Student: What surface does this nanobody cover on its target, a chromosome segregation ATPase from Spongiibacteraceae?

Target: MMSTKQNFNDMIEKLREQRDDINVKIHLANMEVRDEWQELEQKWGQLVDKTKHLNKEVEPTVESVHAAISLLGEEIKEGYCKVKRAL

Starting binder: DVQLVESGGGLVQPGGSLRLSCAASGFTFSRSVMGWFRQAPGKEREFIGAIGGRGGASWYAYSEKGRFTISRDNSKNTLYLQMNSLRPEDTAVYYCAAEDYRTYGSGYYNYWGQGTLVTVSS

Computed backbone of the complex, before any changes:
């Protein structure tokens, strides 16, 4: 099985690029979009934190934790796409 | 109140197929990660897989790859598990579970159904 830690780090970097792009323009967004952005920022913080904990662990991670991290990344990705379209 | 109710369990012969349903209420189904678990007699509860709130992404335990498919219908607040090529080892109580939407992607399931029994035997 390929290293899931490398896959998650790649996901984080791609999402960070999208996040940085949005941060430049988010001050121009209406209140609804800015509220949605704040929710995404919380999820982003959770994703970064969880991948840090995963990278520190010695033992194999339970599959449900891998699933959770993957699904959180996909949710953020879709959210970023939605916000970018509204800018 | 959050409520999850599984249905569709029953007796099926080896090699058969079965589709389980999980009716959800009391929370924002479309914004929640849903998962399927099972517990065979004398064994610990086992993760089968999970699906994101919008249904675009799913993740499966590697031991069940290719035989089980998770889907959801957000218009009906219903989660599904399609099980094919069933074996006696698949005999278990099957549970649906949901994360709290505030902890999306936590891997911690706050809400659980009562389970539906699947028996695979000739």
């Amino acid at each position: 099985m390929m290293s899931t830690k490398q896959n998650f780090n790649d996901m984080i970097e791609k999402l960070r690029e999208q996040r940085d792009d949005i941060n430049v323009k988010i001050h121009l967004a209406n209140m609804e979009v800015r509220d949605e952005w704040q929710e995404l920022e919380q999820k982003w913080g959770q994703l970064v934190d969880k991948t840090k904990h995963l990278n520190k662990e010695v033992e194999p991670t339970v599959e449900s934790v891998h699933a959770a991290i993957s699904l959180l990344g996909e949710e953020i990705k879709e959210g970023y796409c939605k916000v970018k379209r509204a800018l | 109140d959050v409520q999850l109710v599984e249905s569709g369990g029953g007796l099926v012969q080896p090699g058969g197929s079965l589709r389980l349903s999980c009716a959800a209420s009391g929370f924002t189904f479309s914004r929640s990660v849903m998962g399927w678990f099972r517990q065979a007699p004398g064994k610990e509860r086992e993760f089968i897989g999970a699906i994101g709130g919008r249904g675009g992404a799913s993740w499966y335990a590697y031991s069940e790859k290719g035989r089980f498919t998770i889907s959801r219908d957000n218009s009906k607040n219903t989660l599904y598990l399609q099980m094919n090529s069933l074996r006696p080892e698949d005999t278990a109580v099957y549970y649906c579970a949901a994360e709290d939407y505030r902890t999306y992607g936590s891997g911690y399931y706050n809400y659980w159904g009562q389970g539906t029994l699947v028996t695979v035997s000739s």

Tutor: A helical face where alanines and leucines lie among glutamates. Every structure and outcome here is a computed prediction, untested by experiment. Numbering runs sequentially along each chain, without an antibody scheme.

Student: The first candidate has G52M and G105K. Binder G52 grazes target L71, and binder G105 lies near target K50, A68 and L72. What happens?

Tutor: It ranks far worse, so the start remains our reference, the best design so far. No reliable binding arrangement emerges. Either long side chain may lack room, and the lysine could repel target K50.

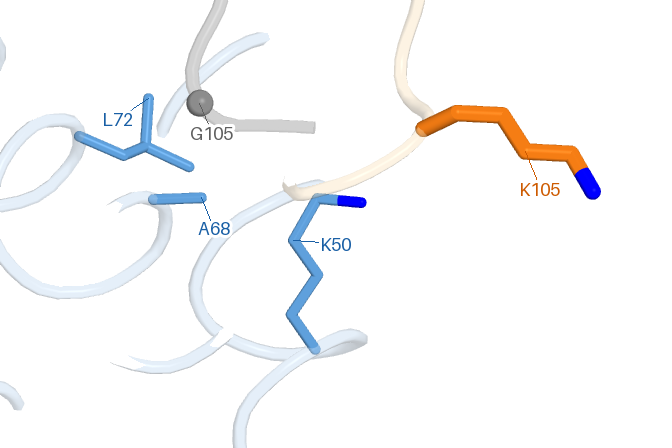
G105K is laid onto the starting pose, with the old residue gray, the new orange, and target K50, A68 and L72 blue. The close-ups each come from a single predicted structure, whose polar contacts are dashed; a bond that most other predictions lack is treated as absent in the text.

Student: What about I51V, W59L, E99L and G107W? Binder W59 rests on target E63, H66 and A67. The others make glancing contacts: I51 with target L71, E99 with A68, and G107 with S64 and A68.

Tutor: Predicted binding is improved, and this becomes the reference. The pose shifts, with L59 against target A67 and L71, and W107 against target H53 and V65. V51 and L99 touch only lightly. Added nonpolar contact may help, but no single change can take the credit.

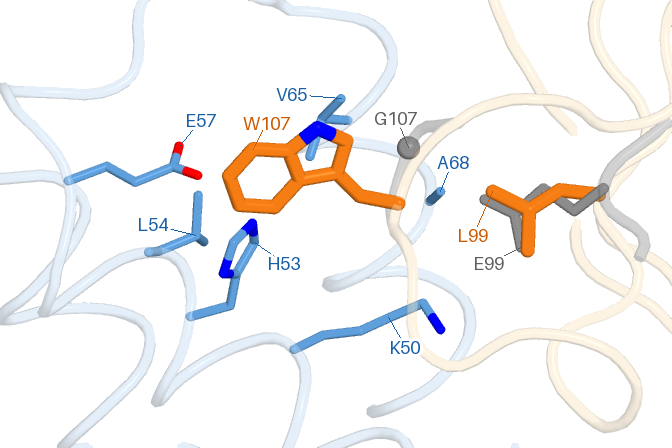
G107W and E99L are shown near target H53, V65 and A68, with the old binder laid onto the new pose.

Student: And V51I, G55S and L59W? Binder V51 skims target L71, G55 has no stable partner, and L59 contacts target A67 and L71.

Tutor: The set is predicted to be neutral, so the reference stays. S55 meets target E74 and hydrogen-bonds to E75, while W59 covers target H66, A67 and S70. The added contacts don't explain the lack of gain.

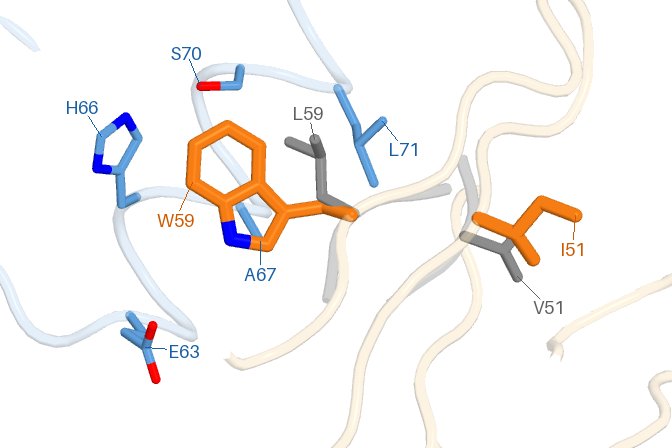
L59W and V51I appear with target H66, A67, S70 and L71.

Student: How do G52L and R54V fare? Binder G52 sits beside target L71, and R54 is near the like charge of target K43.

Tutor: They are predicted to be strongly deleterious, and the binder cannot be placed reliably. Both candidates that enlarge G52 fare badly, suggesting tight space, though neither isolates that change.

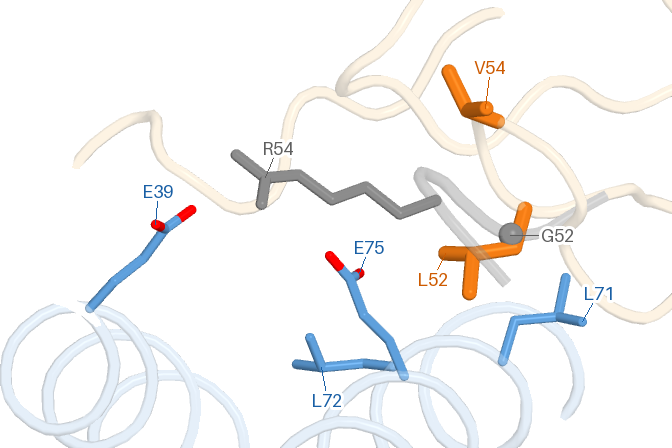
G52L and R54V are drawn with target E39, L71, L72 and E75.

Student: Consider A50L, Y101R and R102D. Binder A50 brushes target A67 and L71, Y101 lies against target K43, Q46 and L72, and R102 just reaches target Q42.

Tutor: That candidate ranks far worse, with no dependable complex to inspect. Leucine may crowd the helix, or arginine may suit the neighborhood of target K43 less than an aromatic ring does.

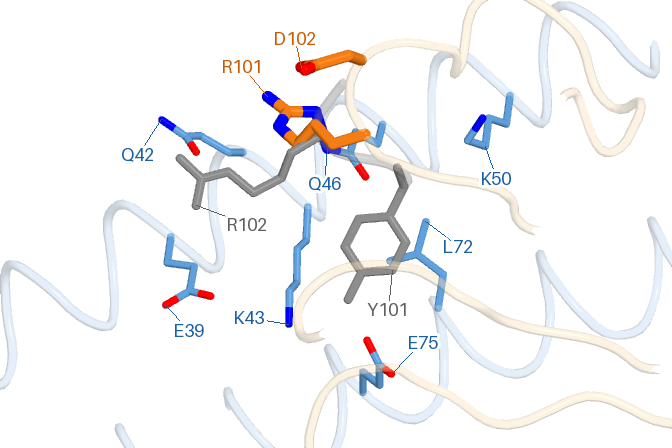
Y101R and R102D appear near target Q42, K43, Q46 and L72.

Student: What of A50Y with Y109Q? Binder A50 lightly contacts target A67 and L71, and Y109 leans on target S64.

Tutor: Predicted binding is greatly reduced, again without a trustworthy placement. Position 50 may need to stay small, although both bulky replacements come with other changes.

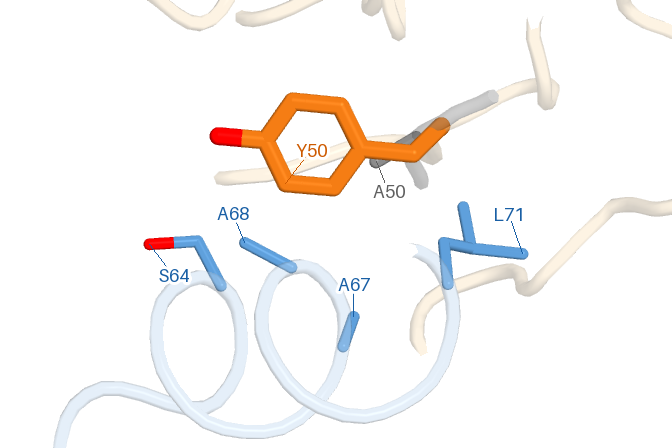
A50Y is shown with target S64, A67, A68 and L71.

Student: Suppose G55S and L59W come with W107G. Binder G55 lacks a steady contact, L59 meets target A67 and L71, and W107 meets target H53 and V65.

Tutor: This is predicted to be beneficial, and all three enter the reference. In a shifted pose, S55 hydrogen-bonds to target E75, W59 covers target H66 and A67, and G107 makes a backbone hydrogen bond to target K50. Binder Y108 settles against target K50 and I69. Removing the bulky W107 may allow this fit, but the earlier neutral candidate also differs at position 51.

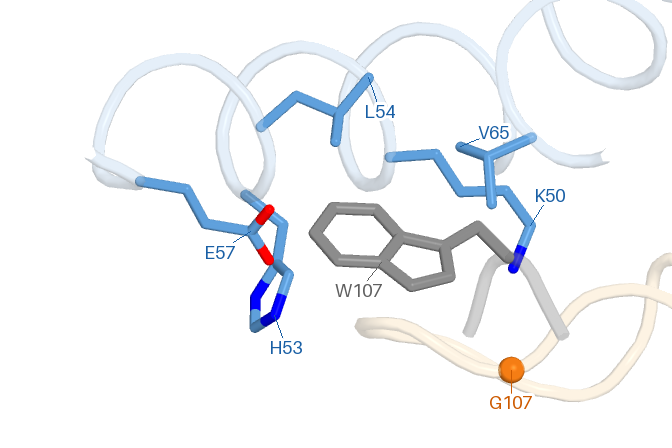
W107G is drawn beside target K50, H53 and V65.

Student: Then S55M and Y101L? Binder S55 touches target E74 and hydrogen-bonds to E75, while Y101 rests on target K43 and L72.

Tutor: The pair is expected to hurt. L101 finds target Q46, but M55 holds no lasting contact. Methionine lacks serine's hydroxyl, so losing the bonds to target E75 is a plausible cost.

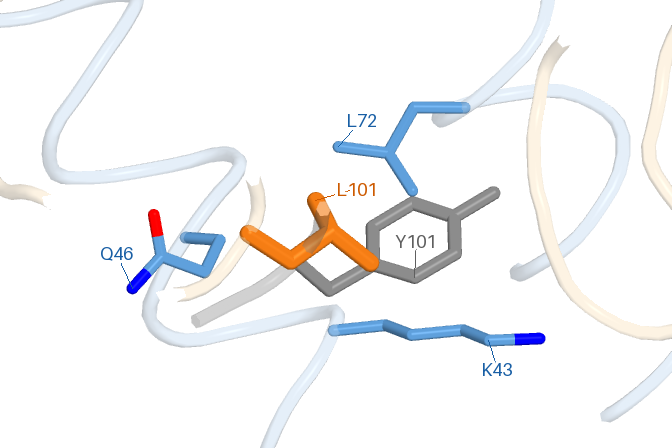
Y101L appears with target K43, Q46 and L72.

Student: How about A57K and R102G? Binder A57 sits against target E74, and R102 grazes target Q46.

Tutor: This ranks better and becomes the reference. K57 keeps the contact with target E74 and adds a salt bridge to it. G102 remains peripheral, while binder G105 gains a backbone hydrogen bond to target K50. Charge pairing probably helps, though glycine may also let the CDR3 loop settle.

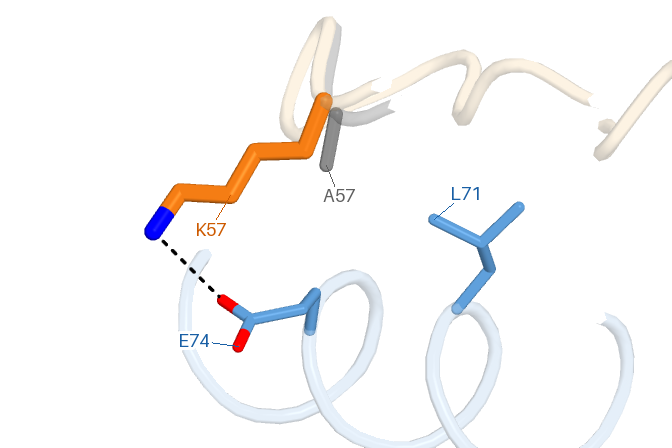
A57K is shown beside target L71 and E74.

Student: Take R54Y, Y101L and G102R. Binder R54 now forms salt bridges with target E36 and E39 and lies along E75, E78 and G79. Y101 contacts target Q46, A68 and L72, hydrogen-bonding to the A68 backbone, and G102 skims target Q46.

Tutor: Predicted binding is reduced. Y54 hydrogen-bonds to target E36 but cannot form salt bridges. L101 keeps target Q46 and L72 but loses A68, and binder Y109 leaves target S64. The lost charge and hydrogen bonds may both matter.

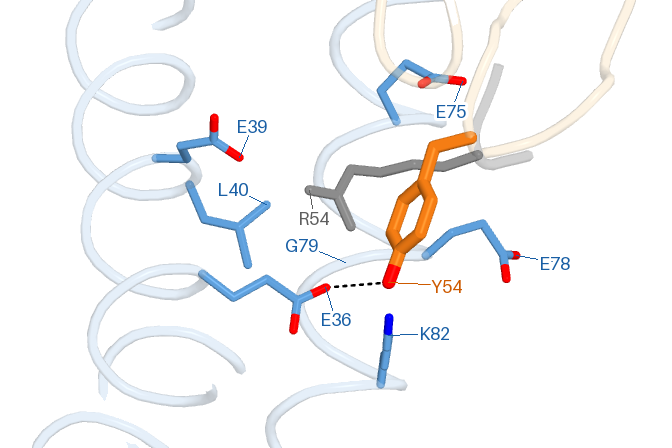
R54Y appears with target E36, E39, E75 and G79.

Student: What do S55H, L99Y and Y108E do? Binder S55 engages target E74 and E75, L99 rests on target A68, and Y108 spans target K50, V65, A68 and I69.

Tutor: They are predicted to be deleterious. H55 touches target E75 and E78 without serine's hydrogen bonds, and E108 has no stable partner. Y99 reaches target V65 as well as A68, apparently too little compensation.

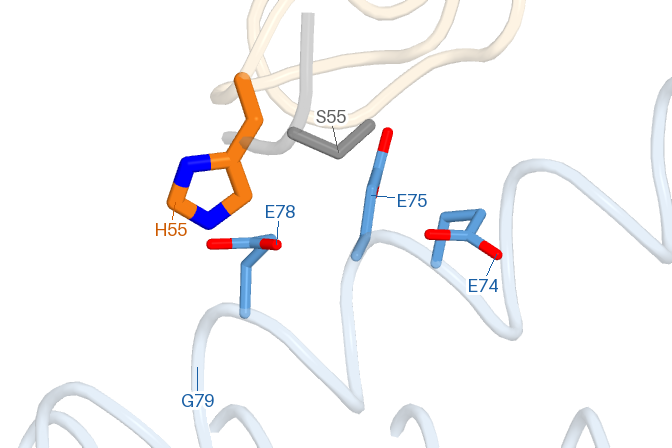
S55H is drawn with target E74, E75, E78 and G79.

Student: And V33K with L99I? Binder V33 lies against target L71 and E75, and L99 against target A68.

Tutor: They are expected to hurt badly, and no convincing pose results. Despite the nearby glutamate, lysine may be too long and polar for a snug spot on target L71. Isoleucine's different branching could also contribute.

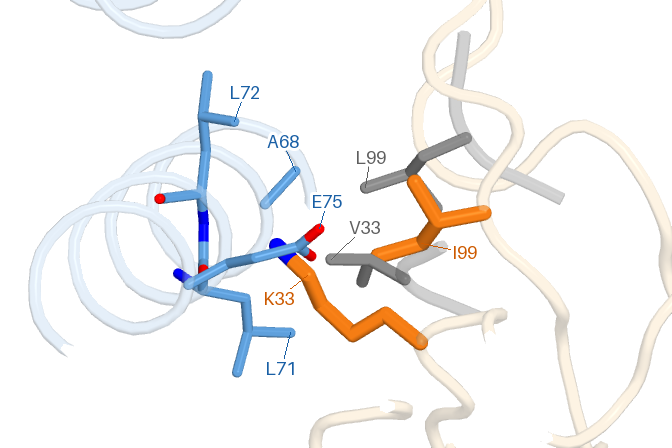
V33K and L99I are shown near target A68, L71, L72 and E75.

Student: What about R54K, L99F, Y104T and Y108H? Binder R54 pairs with target E36 and E39, L99 meets target A68, Y104 brushes target Q46 and D49, and Y108 covers the patch around target V65 and I69.

Tutor: This ranks worse. K54 keeps the salt bridge to target E39 but not E36, and H108 loses steady contact, although F99 adds target V65. Lysine may not span the acids as arginine's broad tip does, and histidine may be too polar for its patch.

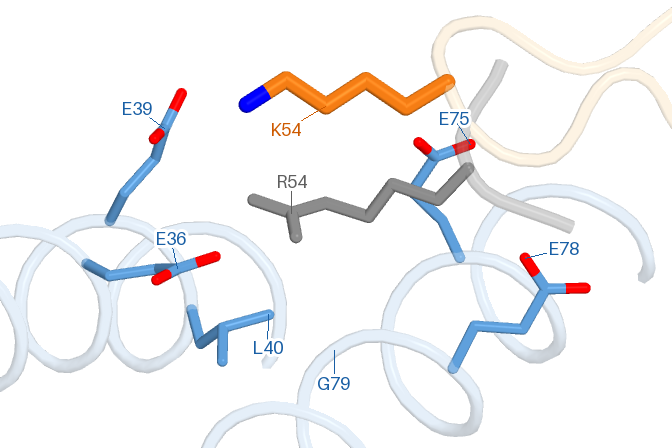
R54K appears among target E36, E39, E75 and E78.

Student: How do V51I, R54Y, Y101L and Y108S compare? Binder V51 grazes target L71, R54 bridges target E36 and E39, Y101 contacts target Q46, A68 and L72, and Y108 lies over target K50, V65, A68 and I69.

Tutor: Predicted binding is sharply reduced. Y54 packs broadly, including on target L40, but without salt bridges. L101 contacts target L71 and L72, S108 disengages, and binder L99 loses target A68. Weakening the CDR2 and CDR3 loops together may explain the large drop.

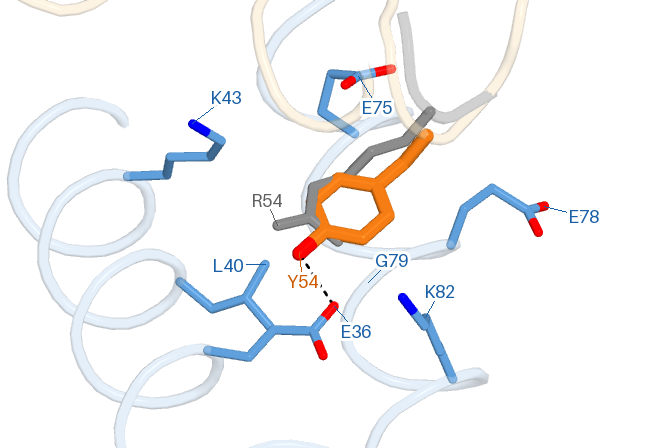
R54Y is shown with target E36, L40, E75 and E78.

Student: And R54Y alongside W59R and Y104I? Binder R54 has its salt bridges to target E36 and E39, W59 covers target H66, A67 and L71, and Y104 skims target Q46 and D49.

Tutor: That ranks far worse. Y54 lies toward target E78, G79 and K82, and the salt bridges vanish. R59 keeps target A67 and L71 and hydrogen-bonds to S70, but loses H66. I104 presses more closely on target Q46 and D49, which seemingly cannot replace the lost charge pairing and tryptophan ring.

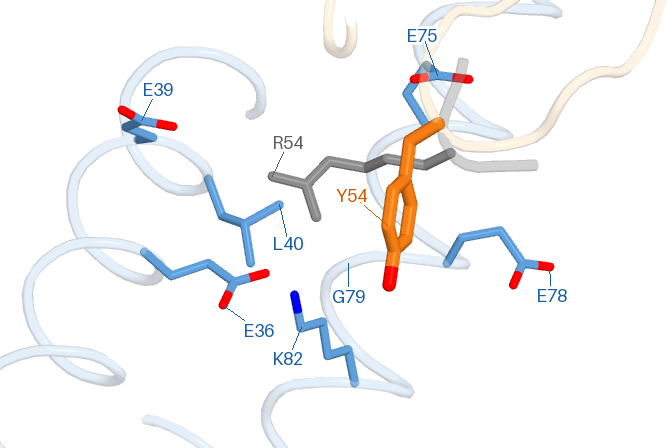
R54Y is drawn near target E39, E78, G79 and K82.

Student: What follows from R54H and Y108M? Binder R54 reaches target E36, E39 and E75, while Y108 contacts target K50, V65, A68 and I69.

Tutor: The pair is predicted to be strongly deleterious. M108 touches the same residues as tyrosine, whereas H54 keeps only a backbone hydrogen bond to target E75. That points toward the loss of arginine, though the changes are not separated and binder V33, W59 and L99 also lose contacts.

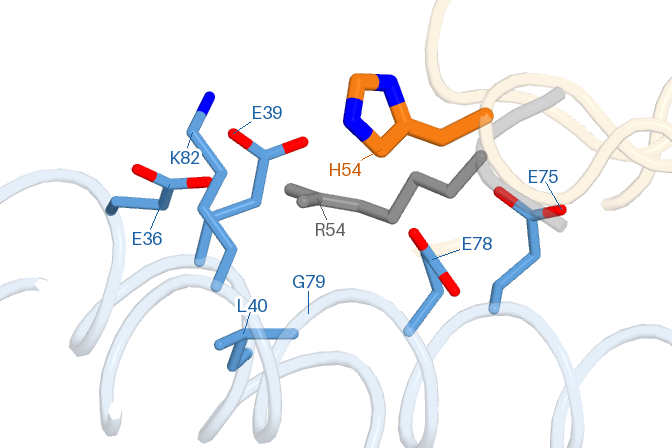
R54H appears with target E36, E39, E75 and E78.

Student: Which design is best overall?

Tutor: The reference reached with A57K and R102G, which also carries I51V, G55S and E99L. It ranks far better than the start, with a confidently predicted interface.

Its sequence is: DVQLVESGGGLVQPGGSLRLSCAASGFTFSRSVMGWFRQAPGKEREFIGAVGGRSGKSWYAYSEKGRFTISRDNSKNTLYLQMNSLRPEDTAVYYCAALDYGTYGSGYYNYWGQGTLVTVSS

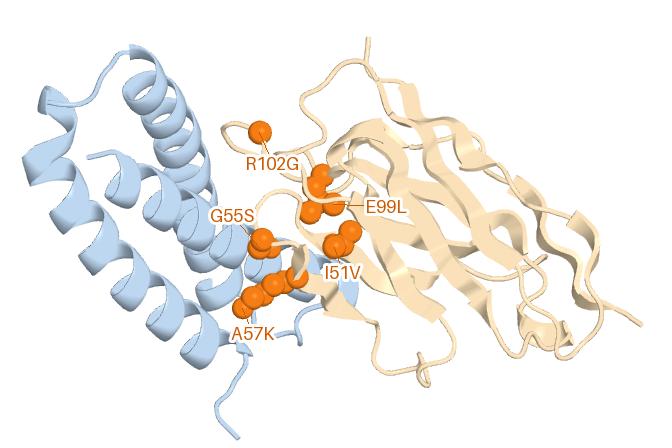
The whole complex shows the target in pale blue, the binder in pale orange, and side chains differing from the start as orange spheres.

Student: So what does this target want from a binder?

Tutor: The predictions favor positive charges and hydrogen-bond donors facing its glutamates: binder R54 for target E36 and E39, K57 for target E74, and the small S55 for target E75. On the nonpolar stretch, they favor hydrophobic and aromatic side chains: binder V33 and W59 around target L71, L99 and Y101 around target A68, and Y108 over target V65 and I69. Binder F37, F47, Y62 and Y109 cover the end near target E63 and S64.

They disfavor bulk at binder positions 50 and 52, charge at 33, replacing R54 or S55, and giving up the tyrosines at 101 and 108. Because the changes come in groups, each of these preferences remains an inference.